User: A phenylalanine sits on a strand of my target, a YodC family protein from Enterobacteriaceae. How does this nanobody meet it?

Target: MSNNSGGLRFKVGDIVYLVSGGPSMSVAEQVRDFKAERGWYYTGHYKCQWFSGKKLDHGVFPEESLTSTPPKP

Starting nanobody: QVQLVESGGGLVQAGGSLRLSCAASGFTSDDRYVHWYRQAPGKEREWVAAIDMDSGYTHYADSVKGRFTISRDNAKNTVYLQMNSLKPEDTAVYYCNVIEILEVHYARSYWGQGTQVTVSS

Structure prediction before any mutation:
């Protein structure tokens, strides 16, 4: 669970964009981490995937870097 | 307009096989990618596989590599997911997700209604 105890802004399968620009990406994973005293929790980071030519590229981005609204090119 | 129909789900014993189909038509762009996702009861949706409709390049989640094969038949506007060596943990509703690229910075996403796959032990 991230600092947003009630929910995650993006879900697996959503189309998202970097606020700085770039290609349309699909959310592949809501990232979790482990703390011994708490167990697993969502970090507020998302693994996103996109096709770059013929390759499926990926990156892990914080929620604040992402938007569901396409930026202007 | 865009029509997207999944089929091929069902009940199968562990070790068995199923082939899912995603028939998708009505797009205005030929630049499309197709993903399969799945969602088991009580779990978050999980990405399974992807194919570039133009190049035919395929990609898989680690959990299904070597067991599942995604393919396409462009003449039929259909994507397949061949699922072999099925395990009870593959039990889920499987969703076809088509991403239509309109511009480098703009895509549309289309979802099927899902098809149930149940793998009994």
């Amino acid at each position: 669970m991230s600092n947003n105890s009630g929910g995650l802004r993006f879900k697996v399968g959503d189309i998202v964009y970097l606020v700085s620009g770039g290609p349309s990406m699909s959310v592949a994973e809501q990232v979790r981490d482990f703390k011994a005293e708490r167990g697993w929790y969502y970090t507020g980071h998302y693994k996103c995937q996109w096709f770059s030519g013929k390759k499926l590229d990926h990156g892990v981005f914080p929620e604040e870097s992402l938007t569901s609204t396409p930026p202007k090119p | 307009q865009v029509q997207l129909v999944e089929s091929g789900g069902g009940l199968v014993q562990a070790g068995g096989s199923l082939r899912l189909s995603c028939a998708a038509s009505g797009f205005t762009s030929d630049d499309r990618y197709v993903h399969w996702y799945r969602q088991a009861p009580g779990k978050e949706r999980e990405w399974v596989a992807a194919i570039d409709m133009d190049s035919g390049y395929t990609h898989y989640a680690d959990s299904v590599k070597g067991r599942f094969t995604i393919s396409r038949d462009n003449a039929k506007n259909t994507v397949y997911l061949q699922m072999n060596s099925l395990k009870p943990e593959d039990t889920a509703v499987y969703y076809c997700n088509v991403i239509e690229i309109l511009e480098v910075h703009y895509a549309r996403s289309y979802w099927g209604q899902g098809t149930q796959v149940t793998v009994s032990s």

Advisor: The structures and binding outcomes here all come from a prediction model, not from measurement. The target's Phe51 is surrounded by the binder's Tyr33 in CDR1 and Ala50, Asp52 and His59 in CDR2, while CDR3 reaches the target's Ile15, Tyr17 and nearby loops. Numbering is sequential along each chain.

User: In CDR3, Glu100 has no steady partner and Tyr106 rests on the target's Pro70. Is the binder improved by E100K and Y106V?

Advisor: It appears not; predicted binding is far worse. No reliable pose emerges, so either the charge reversal or the lost ring could be responsible.

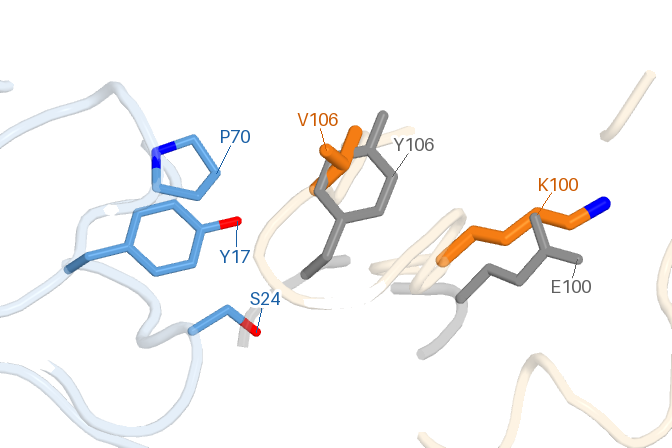
Y106V and E100K, with old side chains gray, new ones orange, and target Tyr17, Ser24 and Pro70 blue. In every panel, a dashed line is a polar contact in that particular model; the text goes by what most predictions agree on, which may be fewer bonds.

User: Also in CDR3, Asn97 grazes the target's Gly13 and Ile99 lies against its Ile15. N97L with I99L: gain, loss, or wash?

Advisor: A predicted loss, with the binder's placement uncertain. Leucine branches farther from the backbone than isoleucine, which may suit Ile15 less well.

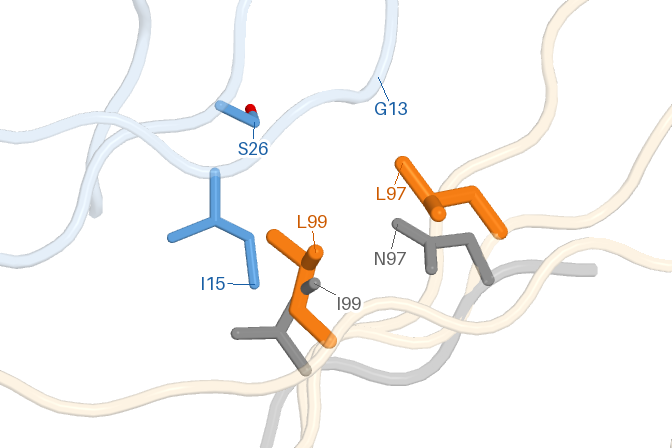
I99L and N97L beside target Gly13, Ile15 and Ser26.

User: The backbone of CDR3's Ala107 hydrogen-bonds to the target's Tyr17 and Ser24, and Ser109 meets its Ile15. Do A107T and S109M improve binding?

Advisor: No, predicted binding is much worse, and no dependable complex forms. Larger side chains may crowd this close approach.

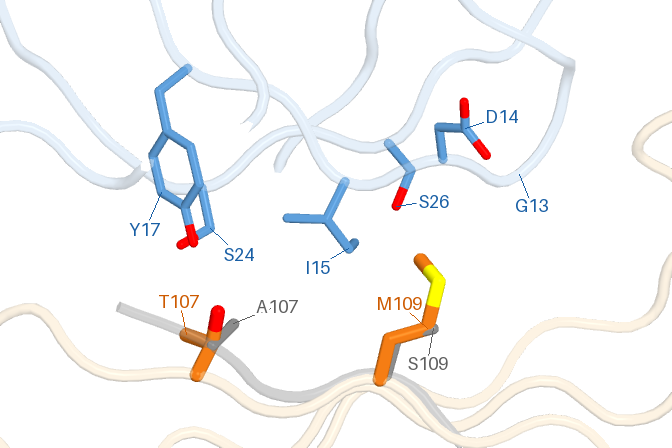
A107T and S109M laid onto the earlier pose, near target Ile15, Tyr17 and Ser24.

User: CDR1's His35 brushes the target's Ser26 and Phe51; CDR3's His105 touches its Gly22 and hydrogen-bonds to that backbone. Do H35K and H105Y improve complementarity?

Advisor: No, modelled binding worsens sharply. The new contacts are unclear, but tyrosine may be too long to replace histidine there.

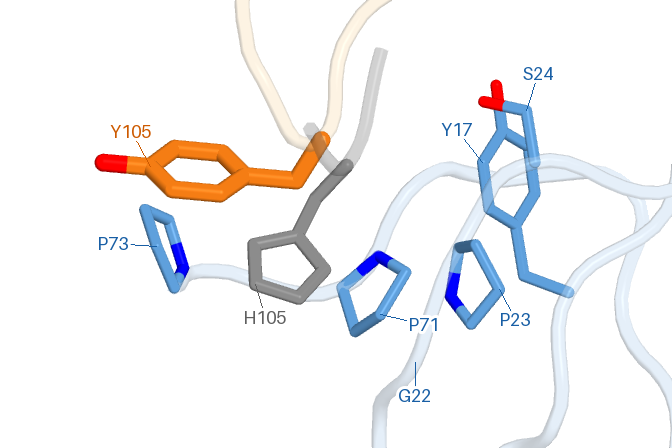
H105Y laid onto the earlier pose, near target Gly22, Pro23 and Ser24.

User: Tyr33 leans on the target's Phe51, and Tyr106 on its Pro70. After Y33I and Y106G, does the binder attach better?

Advisor: No, it is predicted to attach less well, in no clear orientation. Glycine may loosen CDR3, though neither swap is tested alone.

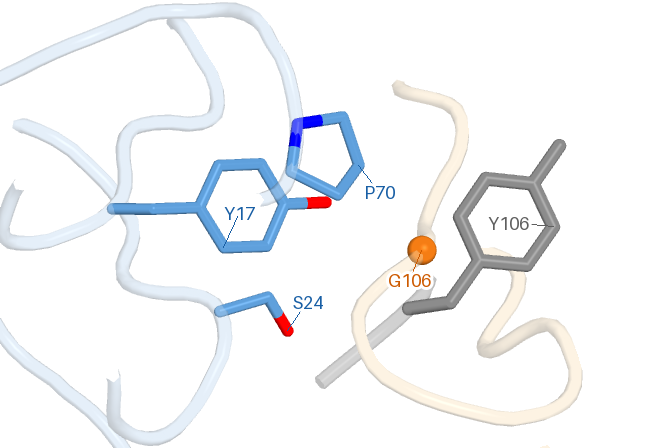
Y106G with target Tyr17, Ser24 and Pro70.

User: His105 bonds to the target's Gly22, and Ser109 touches its Ile15. Is the binder improved by H105N and S109Y?

Advisor: It appears not; computed binding falls steeply, and the pose is unsettled. Asparagine may fall short of Gly22, or tyrosine may crowd Ile15.

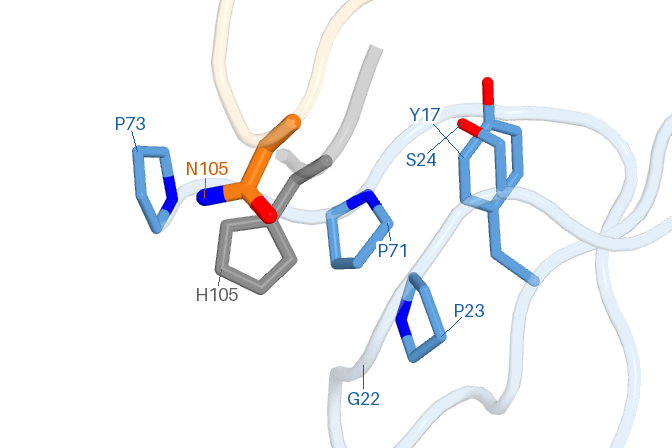
H105N laid onto the earlier pose, beside target Gly22, Pro23 and Ser24.

User: Asp52 sits against the target's Phe51, and Ala107 bonds to its Tyr17 and Ser24. D52Y with A107Q: gain, loss, or wash?

Advisor: A predicted loss, without a trustworthy pose. Both swaps add bulk where space may be short.

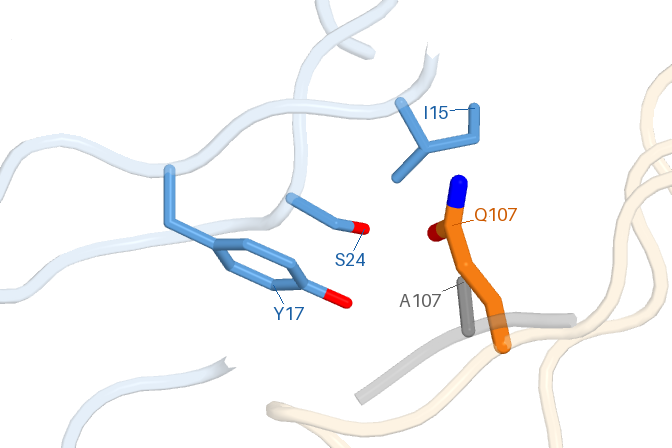
A107Q with target Ile15, Tyr17 and Ser24.

User: In CDR2, Ala50 presses on the target's Phe51, while the binder's Ile51 hardly reaches it. Do A50N and I51N improve binding?

Advisor: No, they make predicted binding far worse and leave the placement doubtful. Polar amides may be poor substitutes for nonpolar groups near that ring, or may disturb the nanobody's fold.

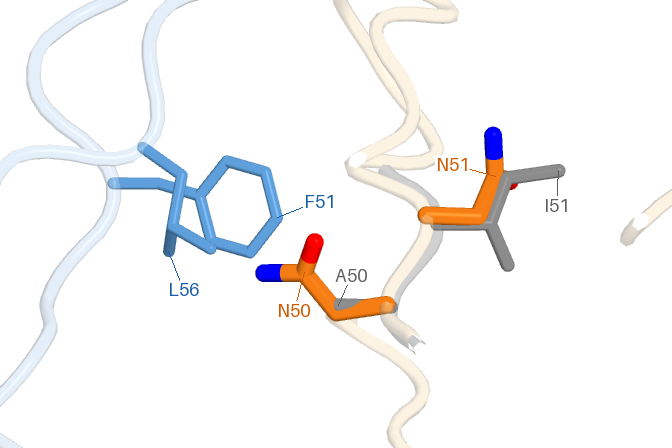
A50N and I51N laid onto the earlier pose, with target Phe51 and Leu56.

User: Asp52 contacts the target's Phe51, and Tyr106 its Pro70. Do D52A and Y106R improve complementarity?

Advisor: Yes, predicted binding improves greatly, so this replaces the start as the best design so far. Ala52 still meets Phe51, while Arg106 only skims the target's Tyr17 and Ser24. Framework Glu44 gains a hydrogen bond to the target's Ser5, and Ala107 loses its bond to Ser24. Alanine plausibly avoids the cost of burying a charge against the ring, though either swap could drive the gain.

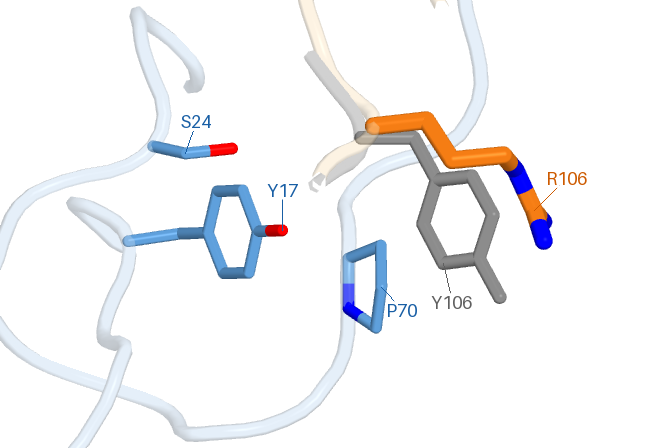
Y106R with target Tyr17, Ser24 and Pro70.

User: With those swaps kept, Ala52 meets the target's Phe51 and CDR2's Tyr57 lies along its Lys54. After A52V and Y57F, does the binder attach better?

Advisor: No, it is expected to attach far less well, and its position is unresolved. Valine may be too wide, or the tyrosine hydroxyl may matter.

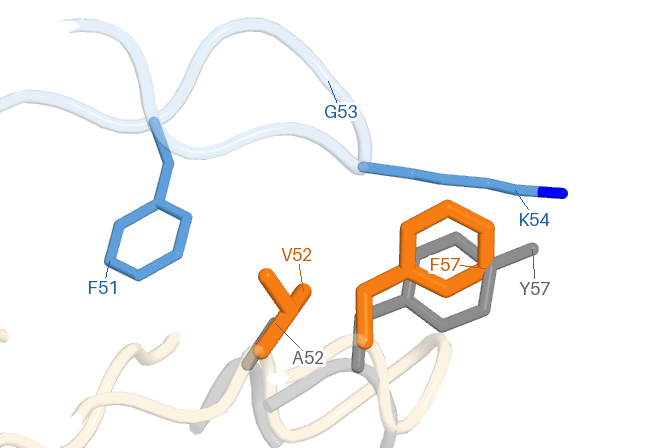
A52V and Y57F near target Phe51, Gly53 and Lys54.

User: Tyr33 touches the target's Phe51, and Ser109 its Ile15. Is the binder improved by Y33R and S109D?

Advisor: It appears not; modelled binding is much worse, with no convincing arrangement. Aspartate may be costly to bury against Ile15, and arginine's long, positive side chain may fit poorly.

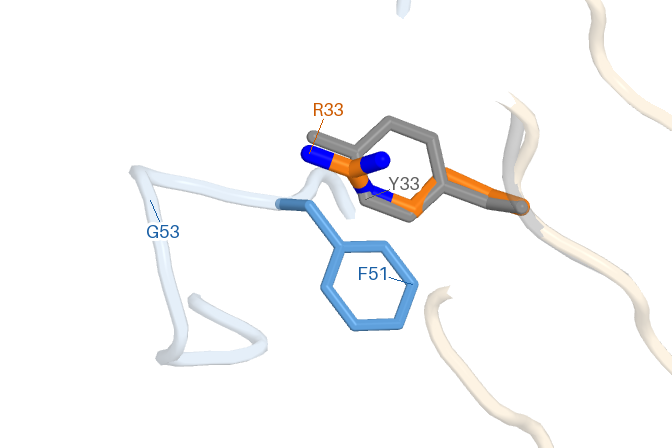
Y33R laid onto the earlier pose, with target Phe51 and Gly53.

User: CDR2's Ser55 now only grazes the target's Lys54, while Ser109 still meets its Ile15. S55L with S109P: gain, loss, or wash?

Advisor: A large predicted loss. No firm pose shows why, but proline restricts the backbone and could distort the end of CDR3.

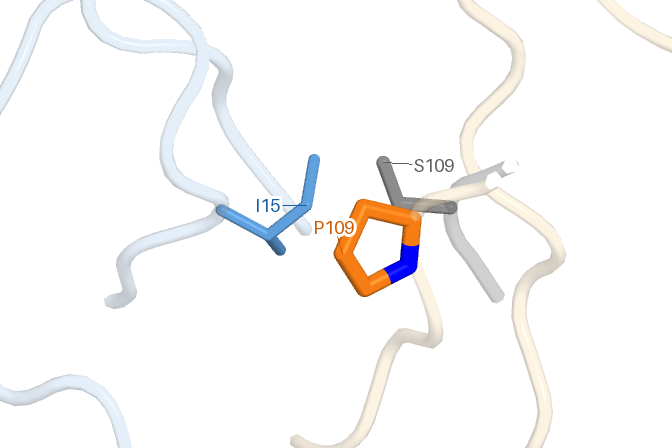
S109P laid onto the earlier pose, beside target Ile15.

User: The binder's Ile51 brushes the target's Phe51, and CDR3's Val104 skims its Gly22, Pro23 and Ser24. Do I51L and V104Y improve binding?

Advisor: Yes, in the prediction, making this the best design so far. Leu51 remains marginal, but Tyr104 reaches the target's Pro73. His105 trades its hydrogen bond to Gly22 for contact with Pro23. Aromatic rings stack well on proline, which may explain the pair's gain.

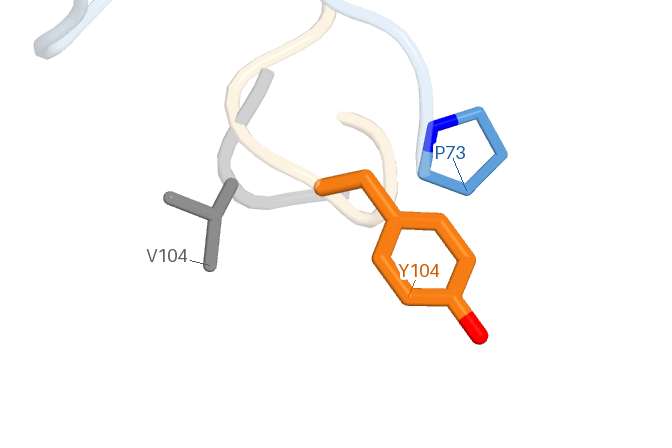
V104Y beside target Pro73, with the old binder laid onto the new pose.

User: In that design, Tyr33 rests on the target's Phe51 and Ile99 on its Ile15. Do Y33E and I99V improve complementarity?

Advisor: Yes, computed binding improves, and both swaps join the best design so far. Glu33 and Val99 keep the same partners, so the contacts do not explain the gain. Valine retains isoleucine's branching near the backbone and may fit more easily.

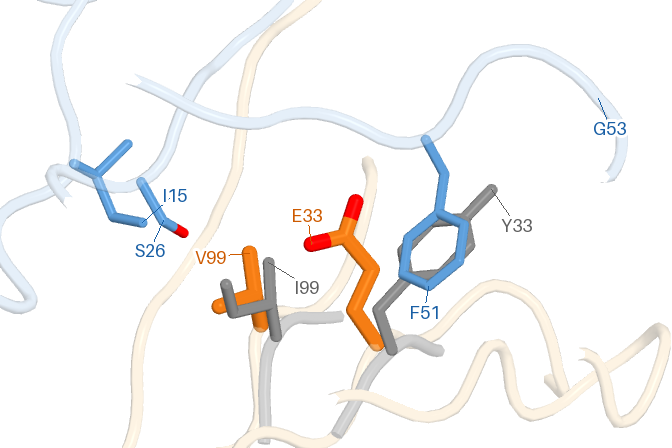
Y33E and I99V with target Ile15, Ser26, Phe51 and Gly53.

User: Tyr104 lies on the target's Pro73, and Ala107's backbone bonds to its Tyr17. After Y104S and A107T, does the binder attach better?

Advisor: No, it is predicted to attach less well. Ser104 has no stable partner, although Thr107 hydrogen-bonds to Tyr17 and touches the target's Ser24. His105 loses its contacts with the target's Gly22 and Pro23 and its backbone bond with Ser24, suggesting that CDR3 shifts away from that loop.

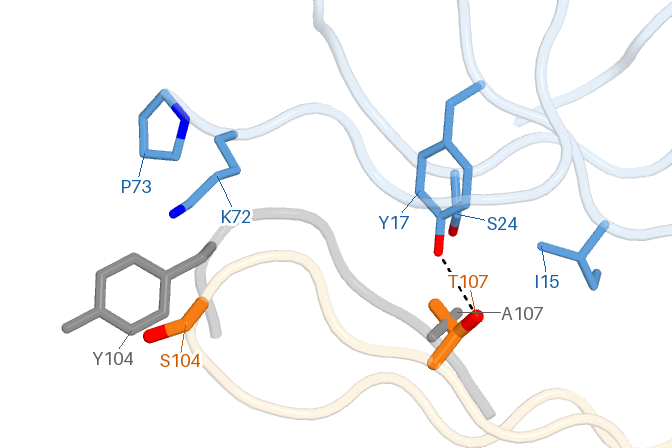
A107T and Y104S with target Tyr17, Ser24 and Pro73.

User: Ala52 meets the target's Phe51, and His105 lies along its Gly22, Pro23 and Ser24. Is the binder improved by A52L and H105W?

Advisor: It appears not; predicted binding worsens. Both new residues keep those contacts, but framework Trp47 loses the target's Ala28. The extra bulk may nudge the binder out of place.

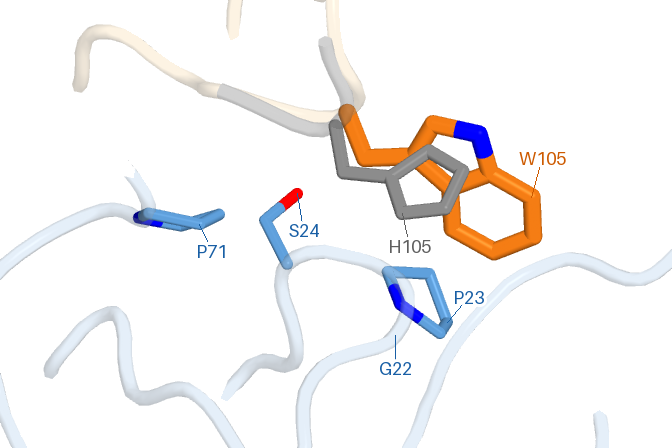
H105W with target Gly22, Pro23, Ser24 and Pro71.

User: Which design is best overall?

Advisor: The one carrying Y33E, I51L, D52A, I99V, V104Y and Y106R. It is predicted to bind far better than the start, with a confidently modelled interface.

Final nanobody: QVQLVESGGGLVQAGGSLRLSCAASGFTSDDREVHWYRQAPGKEREWVAALAMDSGYTHYADSVKGRFTISRDNAKNTVYLQMNSLKPEDTAVYYCNVVEILEYHRARSYWGQGTQVTVSS

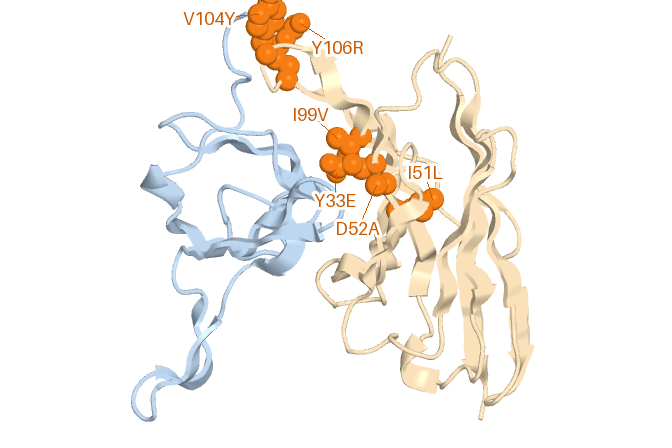
The final complex, with the target pale blue, the binder pale orange, and side chains that differ from the start as orange spheres.

User: What does this target want from a binder?

Advisor: The predictions favor surrounding the target's Phe51 with small, nonpolar Ala50 and Ala52, alongside Glu33 and His59. That histidine also hydrogen-bonds to the backbone of the target's Lys54 and Leu56. Framework Tyr37, Arg45, Trp47 and Trp111 supply broad side chains for packing, and Glu44 a hydrogen bond, though no design varies them.

In CDR3, the predictions favor compact Val99 and Ser109 against the target's Ile15, and small Ala107 with its backbone bonded to the target's Tyr17. The rings of Tyr104 and His105 and the long chain of Arg106 cover the target's Pro73, Pro23 and Pro71, respectively.

They disfavor bulk at binder positions 52 and 107, asparagines at 50 and 51, and every replacement tried for His105 or Ser109. Because the swaps all come in pairs, each single-position preference remains an inference.